# Substitutions in an antibody Fv against cold shock protein CspA

Target, CspA from Alphaproteobacteria: MAAGTVKWFNAQKGFGFIQPEDGSADAFVHISAVEQAGQQTLSEGQAVTYDLERGRNGKSSAVNLKIG

Starting antibody Fv: VH: QVQLQQPGAELVKPGASVKLSCKASGYGFLIYNYNWVKQRPGQGLEWIGNIFAYDRDTHYNEKFKNKATLTVDTSSSTAYMQLSSLTSDDSAVYYCANDDLYDEYWGQGTLVTVSA VL: DIVMTQAAPSVPVTPGESVSISCRSSKSLKDSNGKDQLYWFLQRPGQSPQLLIYRATNRASGVPDRFSGSGSGTAFTLRISRVEAEDVGVYYCLQALDVPNTFGAGTKLELK

Backbone model:
Amino acid sequence: MAAGTVKWFNAQKGFGFIQPEDGSADAFVHISAVEQAGQQTLSEGQAVTYDLERGRNGKSSAVNLKIG
Amino acid sequence: QVQLQQPGAELVKPGASVKLSCKASGYGFLIYNYNWVKQRPGQGLEWIGNIFAYDRDTHYNEKFKNKATLTVDTSSSTAYMQLSSLTSDDSAVYYCANDDLYDEYWGQGTLVTVSA
Amino acid sequence: DIVMTQAAPSVPVTPGESVSISCRSSKSLKDSNGKDQLYWFLQRPGQSPQLLIYRATNRASGVPDRFSGSGSGTAFTLRISRVEAEDVGVYYCLQALDVPNTFGAGTKLELK
């Protein structure tokens, strides 16, 4: 379980980034994960908690979002 | 919903090249990883490679490294695979499939027939 | 390359029965987040493959709950409870931990 702040999210493009609280590299977030959290989009500055999961391209993305 | 449109068939001659298209409809072309998979008649599935549309990060099965070239065109929401120096061993159905963290969608496949 | 082994090439079944399909990998499929990069697909006759299970245990959208995945590391199982006629086809496991990604050879589910 990680915590961070939404850096930006573009619902038309279908992705965005979360800036982790611990200062690690920005976490990619798919619109699918946003929709599974019951949201249509995210706003810059929102506090979120999330898990990291590796997709089939070998890249980790934010999942199990909780808006905070 | 995401749908992937592939041409049904391509008839090509030995030694030629063919560029197979995989047109995505729906939202979010850039968020998907696009895989290409070969299936010879009556046989199993063989992974050729993938390309992530956002950064074009591309991985190949070494077996296909000198056979297949993967690209994307974001303006048309289309993934491509070019097959070069075709032989009868390349006759197969070629699928494109895109994936995100939760789901994977497959095209109907393109039957490539290499015939003199 | 990681070798994926599906020991049974076919499994006969009577509708209403439960069956299990096994898949083993030559190397642990756990990624750095502790998740197994193991995927299950069904290819029905004349159709494209369809994702059933992602990361070993999670059902994809629209997949009936009679399909369940289990296992970890190097040994994985797809269980189909109360098999229906629409479940016939070839089941493939796929590992996506390493490049190249590799499929098992497939297990054909056939009605008796």

The target site included an aromatic patch (Phe15, Phe17, Phe28 and His30), a loop from Ala11 to Lys13, and a helical stretch bearing Ile31, Ser32, Ala33 and Gln36. A charged segment contributed Glu53, Arg54, Arg56 and Lys59. At the start, the heavy chain covered the aromatic patch and helix, the light chain met Glu53 and Arg54, and both reached Arg56.

Residues are numbered sequentially along each chain, without an antibody numbering scheme. All structures and outcomes were computed rather than measured, so read every effect on binding as a prediction.

## Heavy-chain N33R

The heavy-chain substitution N33R was predicted to be strongly deleterious. The asparagine had rested against target Asn57, whereas the arginine design could not be placed reliably. A long, positive side chain may have been hard to accommodate near target Arg56 and Lys59, but there were no dependable contacts to confirm this. The starting design remained the incumbent, meaning the best so far.

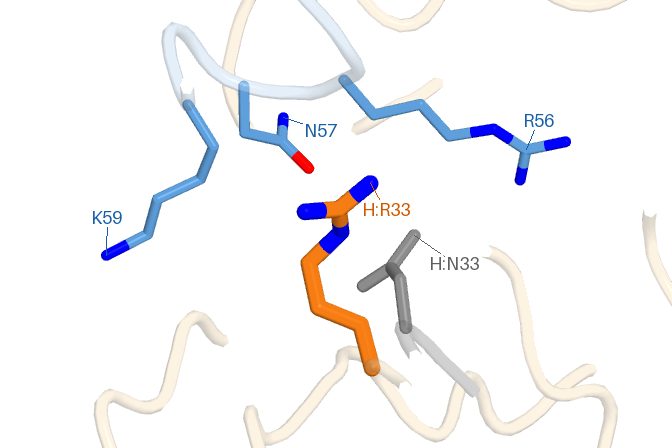
Heavy-chain N33R is shown with the old side chain in gray, the new one in orange, and target Arg56, Asn57 and Lys59 in blue. The close-ups each come from a single predicted structure, whose polar contacts are dashed; the text goes by what most predictions agree on, which may be fewer bonds.

## Heavy-chain Y102F with light-chain N33Y and L97E

Combining heavy-chain Y102F with light-chain N33Y and L97E had a positive predicted effect, and this design became the incumbent. Heavy-chain Phe102 kept the tyrosine's contacts with target Ser32, Ala33 and Gln36 and added hydrophobic Val63.

Light-chain Asn33 had only grazed target Leu52, Glu53, Arg54 and Ser60. The larger tyrosine lay against them and hydrogen-bonded to Ser60. Light-chain Glu97 formed a salt bridge with target Arg54, where leucine had offered a backbone hydrogen bond. Each change was chemically plausible, but their contributions could not be separated.

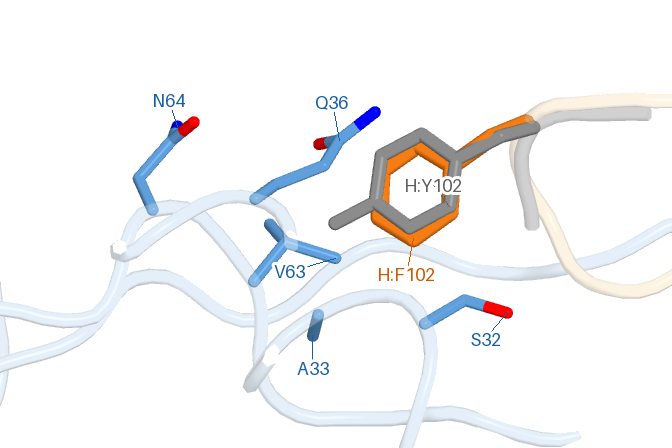
Heavy-chain Y102F is shown with target Ser32, Ala33, Gln36 and Val63.

## Heavy-chain G28Y with light-chain S32E

Heavy-chain G28Y and light-chain S32E made the Fv more likely to bind, by the model, and both were carried forward. Glycine, lacking a side chain, had scarcely reached target Lys13. Tyrosine spread across target Gln12, Lys13, Gly14 and Ile31 and hydrogen-bonded to the Ala11 backbone. In the light chain, glutamate replaced a serine with no steady partner and formed a salt bridge with target Arg54. Both positions thus went from nearly idle to engaged.

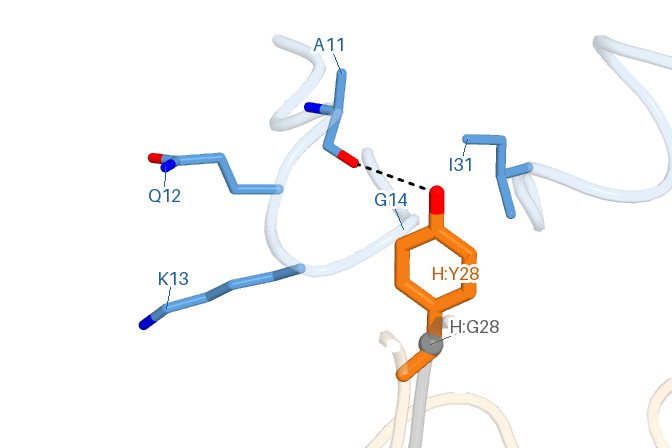
Heavy-chain G28Y is shown with target Ala11 through Gly14 and Ile31.

## Heavy-chain Y54R with light-chain Y39R and L94Y

The predicted effect of heavy-chain Y54R with light-chain Y39R and L94Y was strongly negative. Heavy-chain Arg54 still touched target Phe15 and Phe28, and light-chain Arg39 still touched target Arg56. Light-chain Tyr94 lost the leucine's faint contact with that arginine. Hydrogen bonds also disappeared from heavy-chain Asn35 to target Arg56 and from light-chain Gln37 to the target Arg54 backbone. Positive charge against a hydrophobic patch or another arginine was probably costly, even where contact persisted.

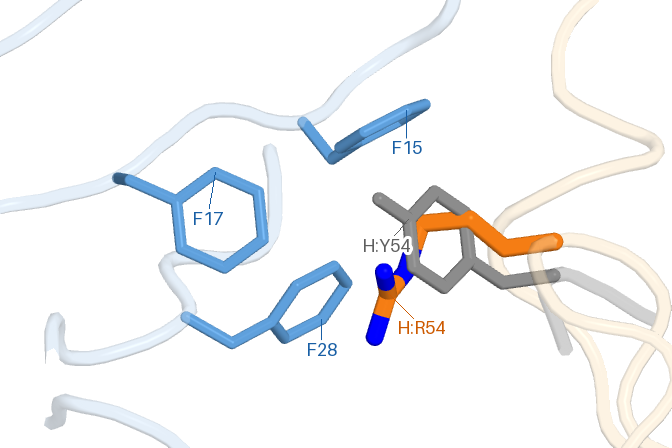
Heavy-chain Y54R is shown with target Phe15, Phe17 and Phe28.

## Heavy-chain Y27F, D55P and D100W

A design with heavy-chain Y27F, D55P and D100W was predicted to be less likely to bind than the incumbent. Phe27 lost only a marginal contact with target Gln12, but Pro55 gave up a salt bridge to target Lys59. Trp100 traded a hydrogen bond to target Ser32 for packing against Phe28, His30 and Ser61. The added aromatic contact apparently did not repay the lost polar interactions.

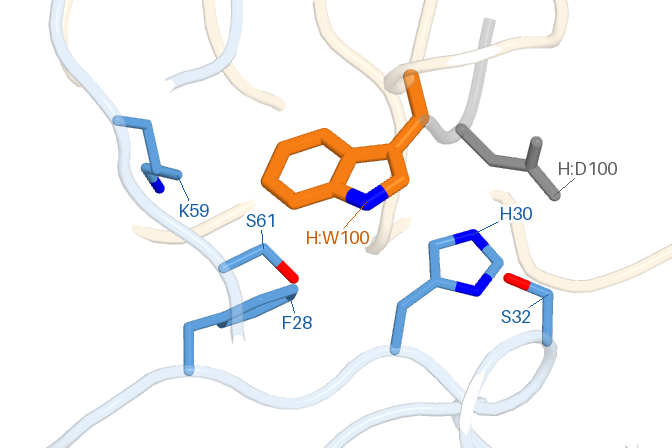
Heavy-chain D100W is shown with target Phe28, His30, Ser32 and Ser61.

## Light-chain N101Q

On its own, light-chain N101Q was predicted to be beneficial, and it joined the incumbent. Asparagine had only brushed target Arg56. Glutamine lay against that residue and hydrogen-bonded to both its side chain and its backbone. An extra methylene probably brought the same amide chemistry within reach. Elsewhere, heavy-chain Phe52 regained contact with target Phe28.

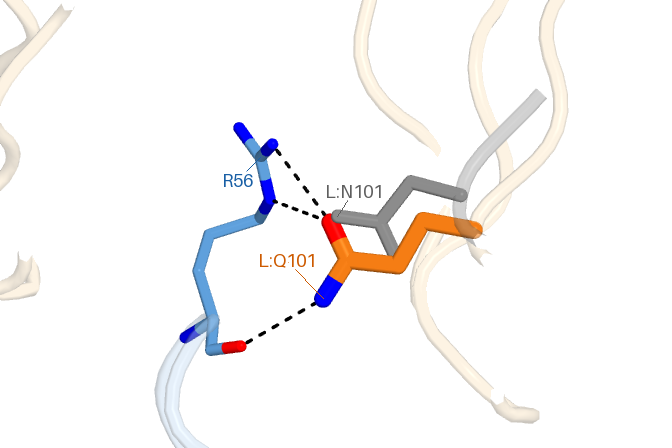
Light-chain N101Q is shown with target Arg56.

## Heavy-chain F52L with light-chain A96P

Pairing heavy-chain F52L with light-chain A96P had a negative predicted effect. The phenylalanine had spanned target Phe28, Asn57 and Lys59, while leucine reached only Lys59. Proline made closer contact with target Arg56 than alanine had, but Arg56 lost its packing with light-chain Gln101 and its backbone hydrogen bond with heavy-chain Asn50. Either the missing ring or this rearrangement could have been responsible.

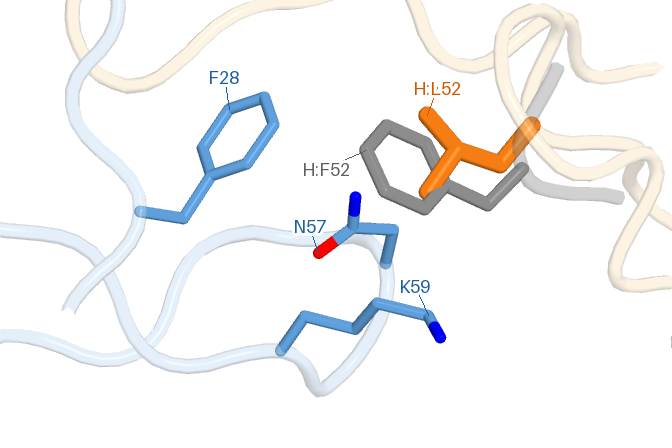
Heavy-chain F52L is shown with target Phe28, Asn57 and Lys59.

## Heavy-chain I31V with light-chain Y33L and E97G

Together, heavy-chain I31V and light-chain Y33L and E97G were predicted to be deleterious. Valine preserved the isoleucine's contacts with target Gly14 and Phe15 and added His30. Light-chain Leu33, however, no longer reached target Arg54 or Ser60, and Gly97 lost both the salt bridge and the backbone hydrogen bond to Arg54. The light-chain losses seemed the likelier cause.

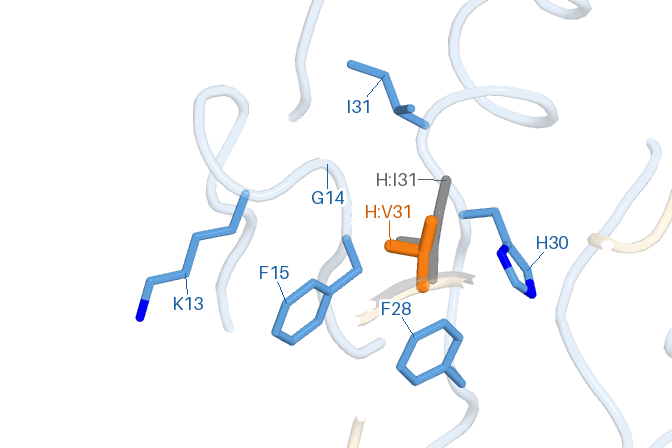
Heavy-chain I31V is shown with target Gly14, Phe15 and His30.

## Heavy-chain F52N and F102E with light-chain E97Y

By the model, heavy-chain F52N and F102E with light-chain E97Y made binding less likely. Heavy-chain Asn52 kept target Lys59 but lost Phe28 and Asn57. Heavy-chain Glu102 merely skimmed target Gln36, leaving the helix and Val63 without the ring that had covered them. Light-chain Tyr97 retained the backbone hydrogen bond to target Arg54 but could not form the salt bridge. Any of these losses could have mattered.

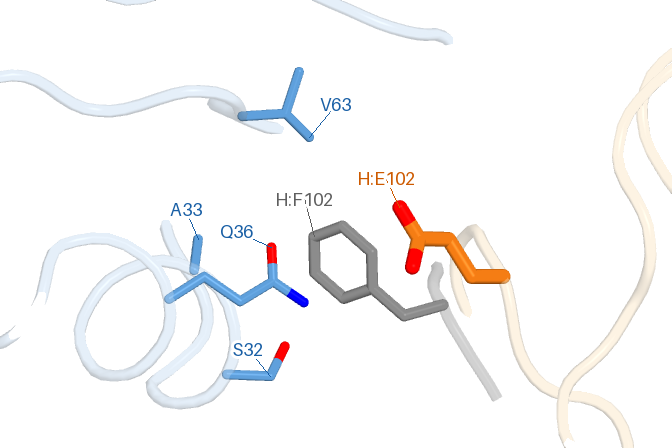
Heavy-chain F102E is shown with target Ser32, Ala33, Gln36 and Val63.

## Heavy-chain L101R with light-chain A96E

The combination of heavy-chain L101R and light-chain A96E was predicted to be roughly neutral, so the incumbent stayed. Arginine exchanged the leucine's contact with target Val63 for packing against His30, a hydrogen bond to Ser32 and a salt bridge to Glu53. Glutamate turned the alanine's faint contacts into a backbone hydrogen bond to target Arg54 and a salt bridge to Arg56. Meanwhile, heavy-chain Asn35 and Asn50 lost their hydrogen bonds to Arg56, so gains and losses may have cancelled.

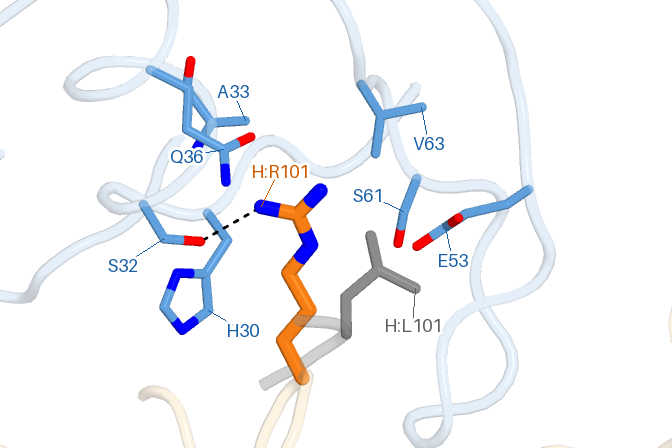
Heavy-chain L101R is shown with target His30, Ser32, Glu53 and Val63.

## Light-chain Y33W and R55E

Light-chain Y33W and R55E had a large negative predicted effect. Tryptophan stayed against target Leu52, Glu53 and Arg54 but lost the tyrosine's hydrogen bond and packing with Ser60. Light-chain Arg55 had formed a salt bridge with target Glu53. Glutamate put a like charge there instead, which suggested repulsion.

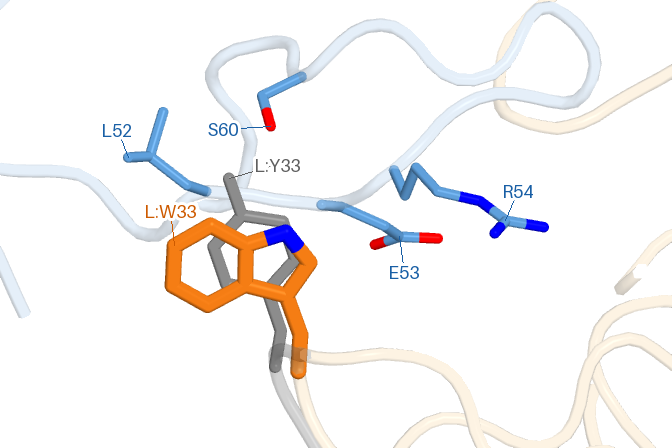
Light-chain Y33W is shown with target Leu52, Glu53, Arg54 and Ser60.

## Heavy-chain Y54Q with light-chain Y33W and R55S

Heavy-chain Y54Q with light-chain Y33W and R55S was predicted to be deleterious. Glutamine kept target Phe15 and Phe28 but lost Phe17, and serine gave up the salt bridge to target Glu53. Here tryptophan retained the tyrosine's contacts, including the hydrogen bond to target Ser60. The penalty was smaller than in the preceding design, consistent with charge removal costing less than charge reversal, although the designs differed in other ways too.

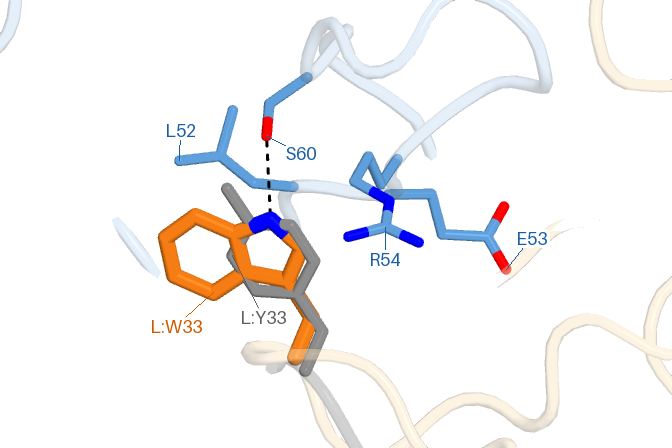
Target Leu52, Glu53, Arg54 and Ser60 are drawn around light-chain Y33W.

## Heavy-chain F102Y with light-chain E32Y

With heavy-chain F102Y and light-chain E32Y, the Fv was less likely to bind, by the model. The restored heavy-chain tyrosine touched the same target residues as phenylalanine, including Val63. Light-chain Tyr32 found no lasting contact to replace the salt bridge to target Arg54. That loss offered the clearer explanation, though a cost from the heavy-chain hydroxyl remained possible.

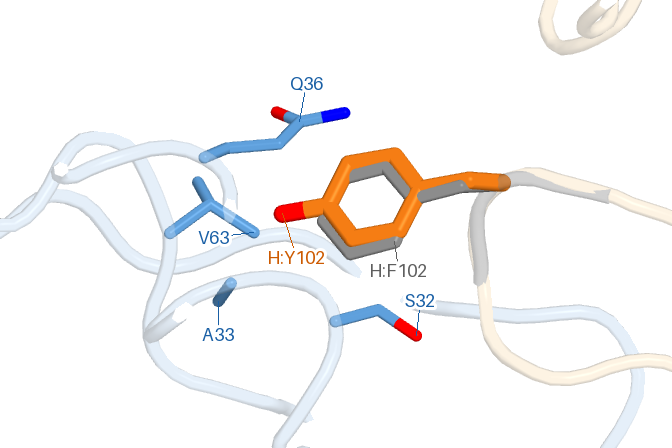
Heavy-chain F102Y is shown with target Ser32, Ala33, Gln36 and Val63.

## Heavy-chain Y28L and N33D with light-chain Y33R

The prediction for heavy-chain Y28L and N33D with light-chain Y33R was strongly negative. Heavy-chain Leu28 kept target Ile31 but lost Ala11 through Gly14. Heavy-chain Asp33 still touched target Asn57, now with a negative charge. Light-chain Arg33 held target Leu52 and the Ser60 hydrogen bond but lost Glu53 and Arg54. Removing both broadly packed tyrosines probably contributed.

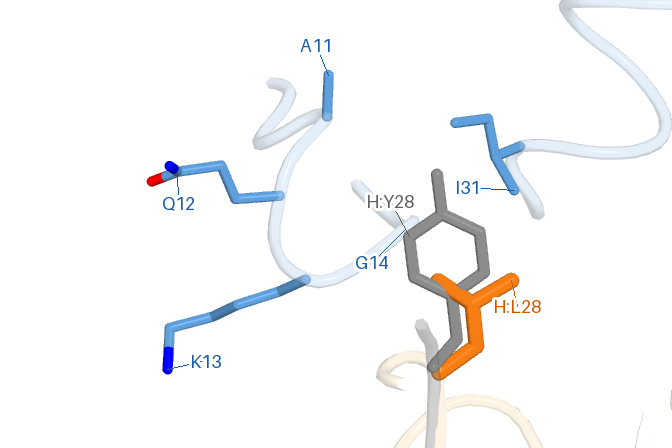
Heavy-chain Y28L is shown with target Ala11 through Gly14 and Ile31.

## Heavy-chain Y28S

Heavy-chain Y28S alone was predicted to be deleterious. Serine hydrogen-bonded to the target Lys13 backbone, but the tyrosine's bond to Ala11 and its packing across Gln12, Lys13, Gly14 and Ile31 were gone. This design isolated the position and suggested that a hydroxyl could not stand in for the ring's reach and surface.

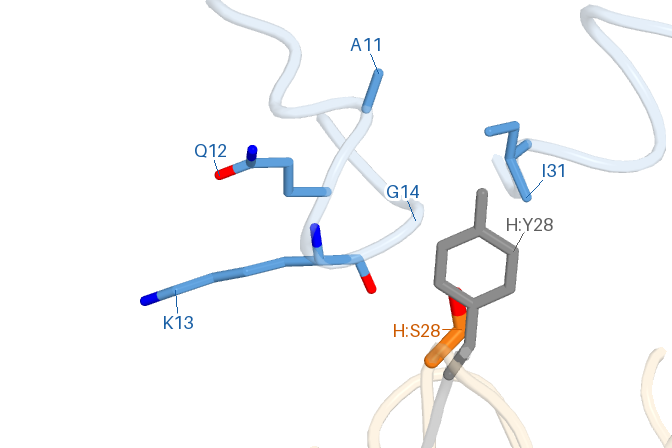
Heavy-chain Y28S is shown with target Ala11 through Gly14 and Ile31.

## The resulting design

The best design overall: VH: QVQLQQPGAELVKPGASVKLSCKASGYYFLIYNYNWVKQRPGQGLEWIGNIFAYDRDTHYNEKFKNKATLTVDTSSSTAYMQLSSLTSDDSAVYYCANDDLFDEYWGQGTLVTVSA VL: DIVMTQAAPSVPVTPGESVSISCRSSKSLKDEYGKDQLYWFLQRPGQSPQLLIYRATNRASGVPDRFSGSGSGTAFTLRISRVEAEDVGVYYCLQAEDVPQTFGAGTKLELK

It carried heavy-chain G28Y and Y102F and light-chain S32E, N33Y, L97E and N101Q. By the model, it was far more likely to bind than the starting Fv, and its interface was predicted with confidence.

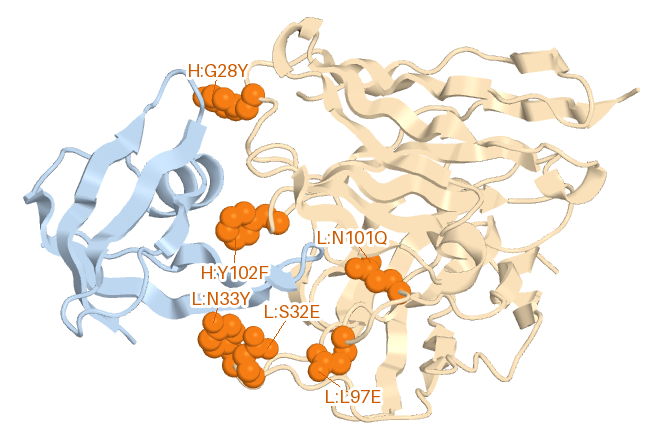
The whole complex is shown with the target in pale blue, the binder in pale orange, and the substituted side chains as orange spheres.

## What the predictions favored

The predictions favored aromatic side chains where a ring could span several target residues. Heavy-chain Tyr28, over the Ala11 to Gly14 stretch, had the most direct support. Combined substitutions also pointed to heavy-chain Phe52 and Tyr54 on the aromatic patch, heavy-chain Phe102 on the helix and Val63, and light-chain Tyr33 on Leu52 through Arg54 and Ser60.

Along the charged segment, they favored complementary partners: light-chain Glu32 and Glu97 for target Arg54, light-chain Lys35 and Arg55 for target Glu53, and heavy-chain Asp55 and Asp57 for target Lys59. Target Arg56 was best served by the longer amide of light-chain Gln101, alongside light-chain Tyr39 and heavy-chain Asn35, Asn50, Asp99 and Glu104.

The predictions argued against arginine at heavy-chain position 33. With less certainty about individual causes, they also disfavored arginine at heavy-chain 54 or light-chain 39, an acid facing target Glu53, replacing well-packed rings with smaller side chains, and gaining new contacts at the expense of established salt bridges.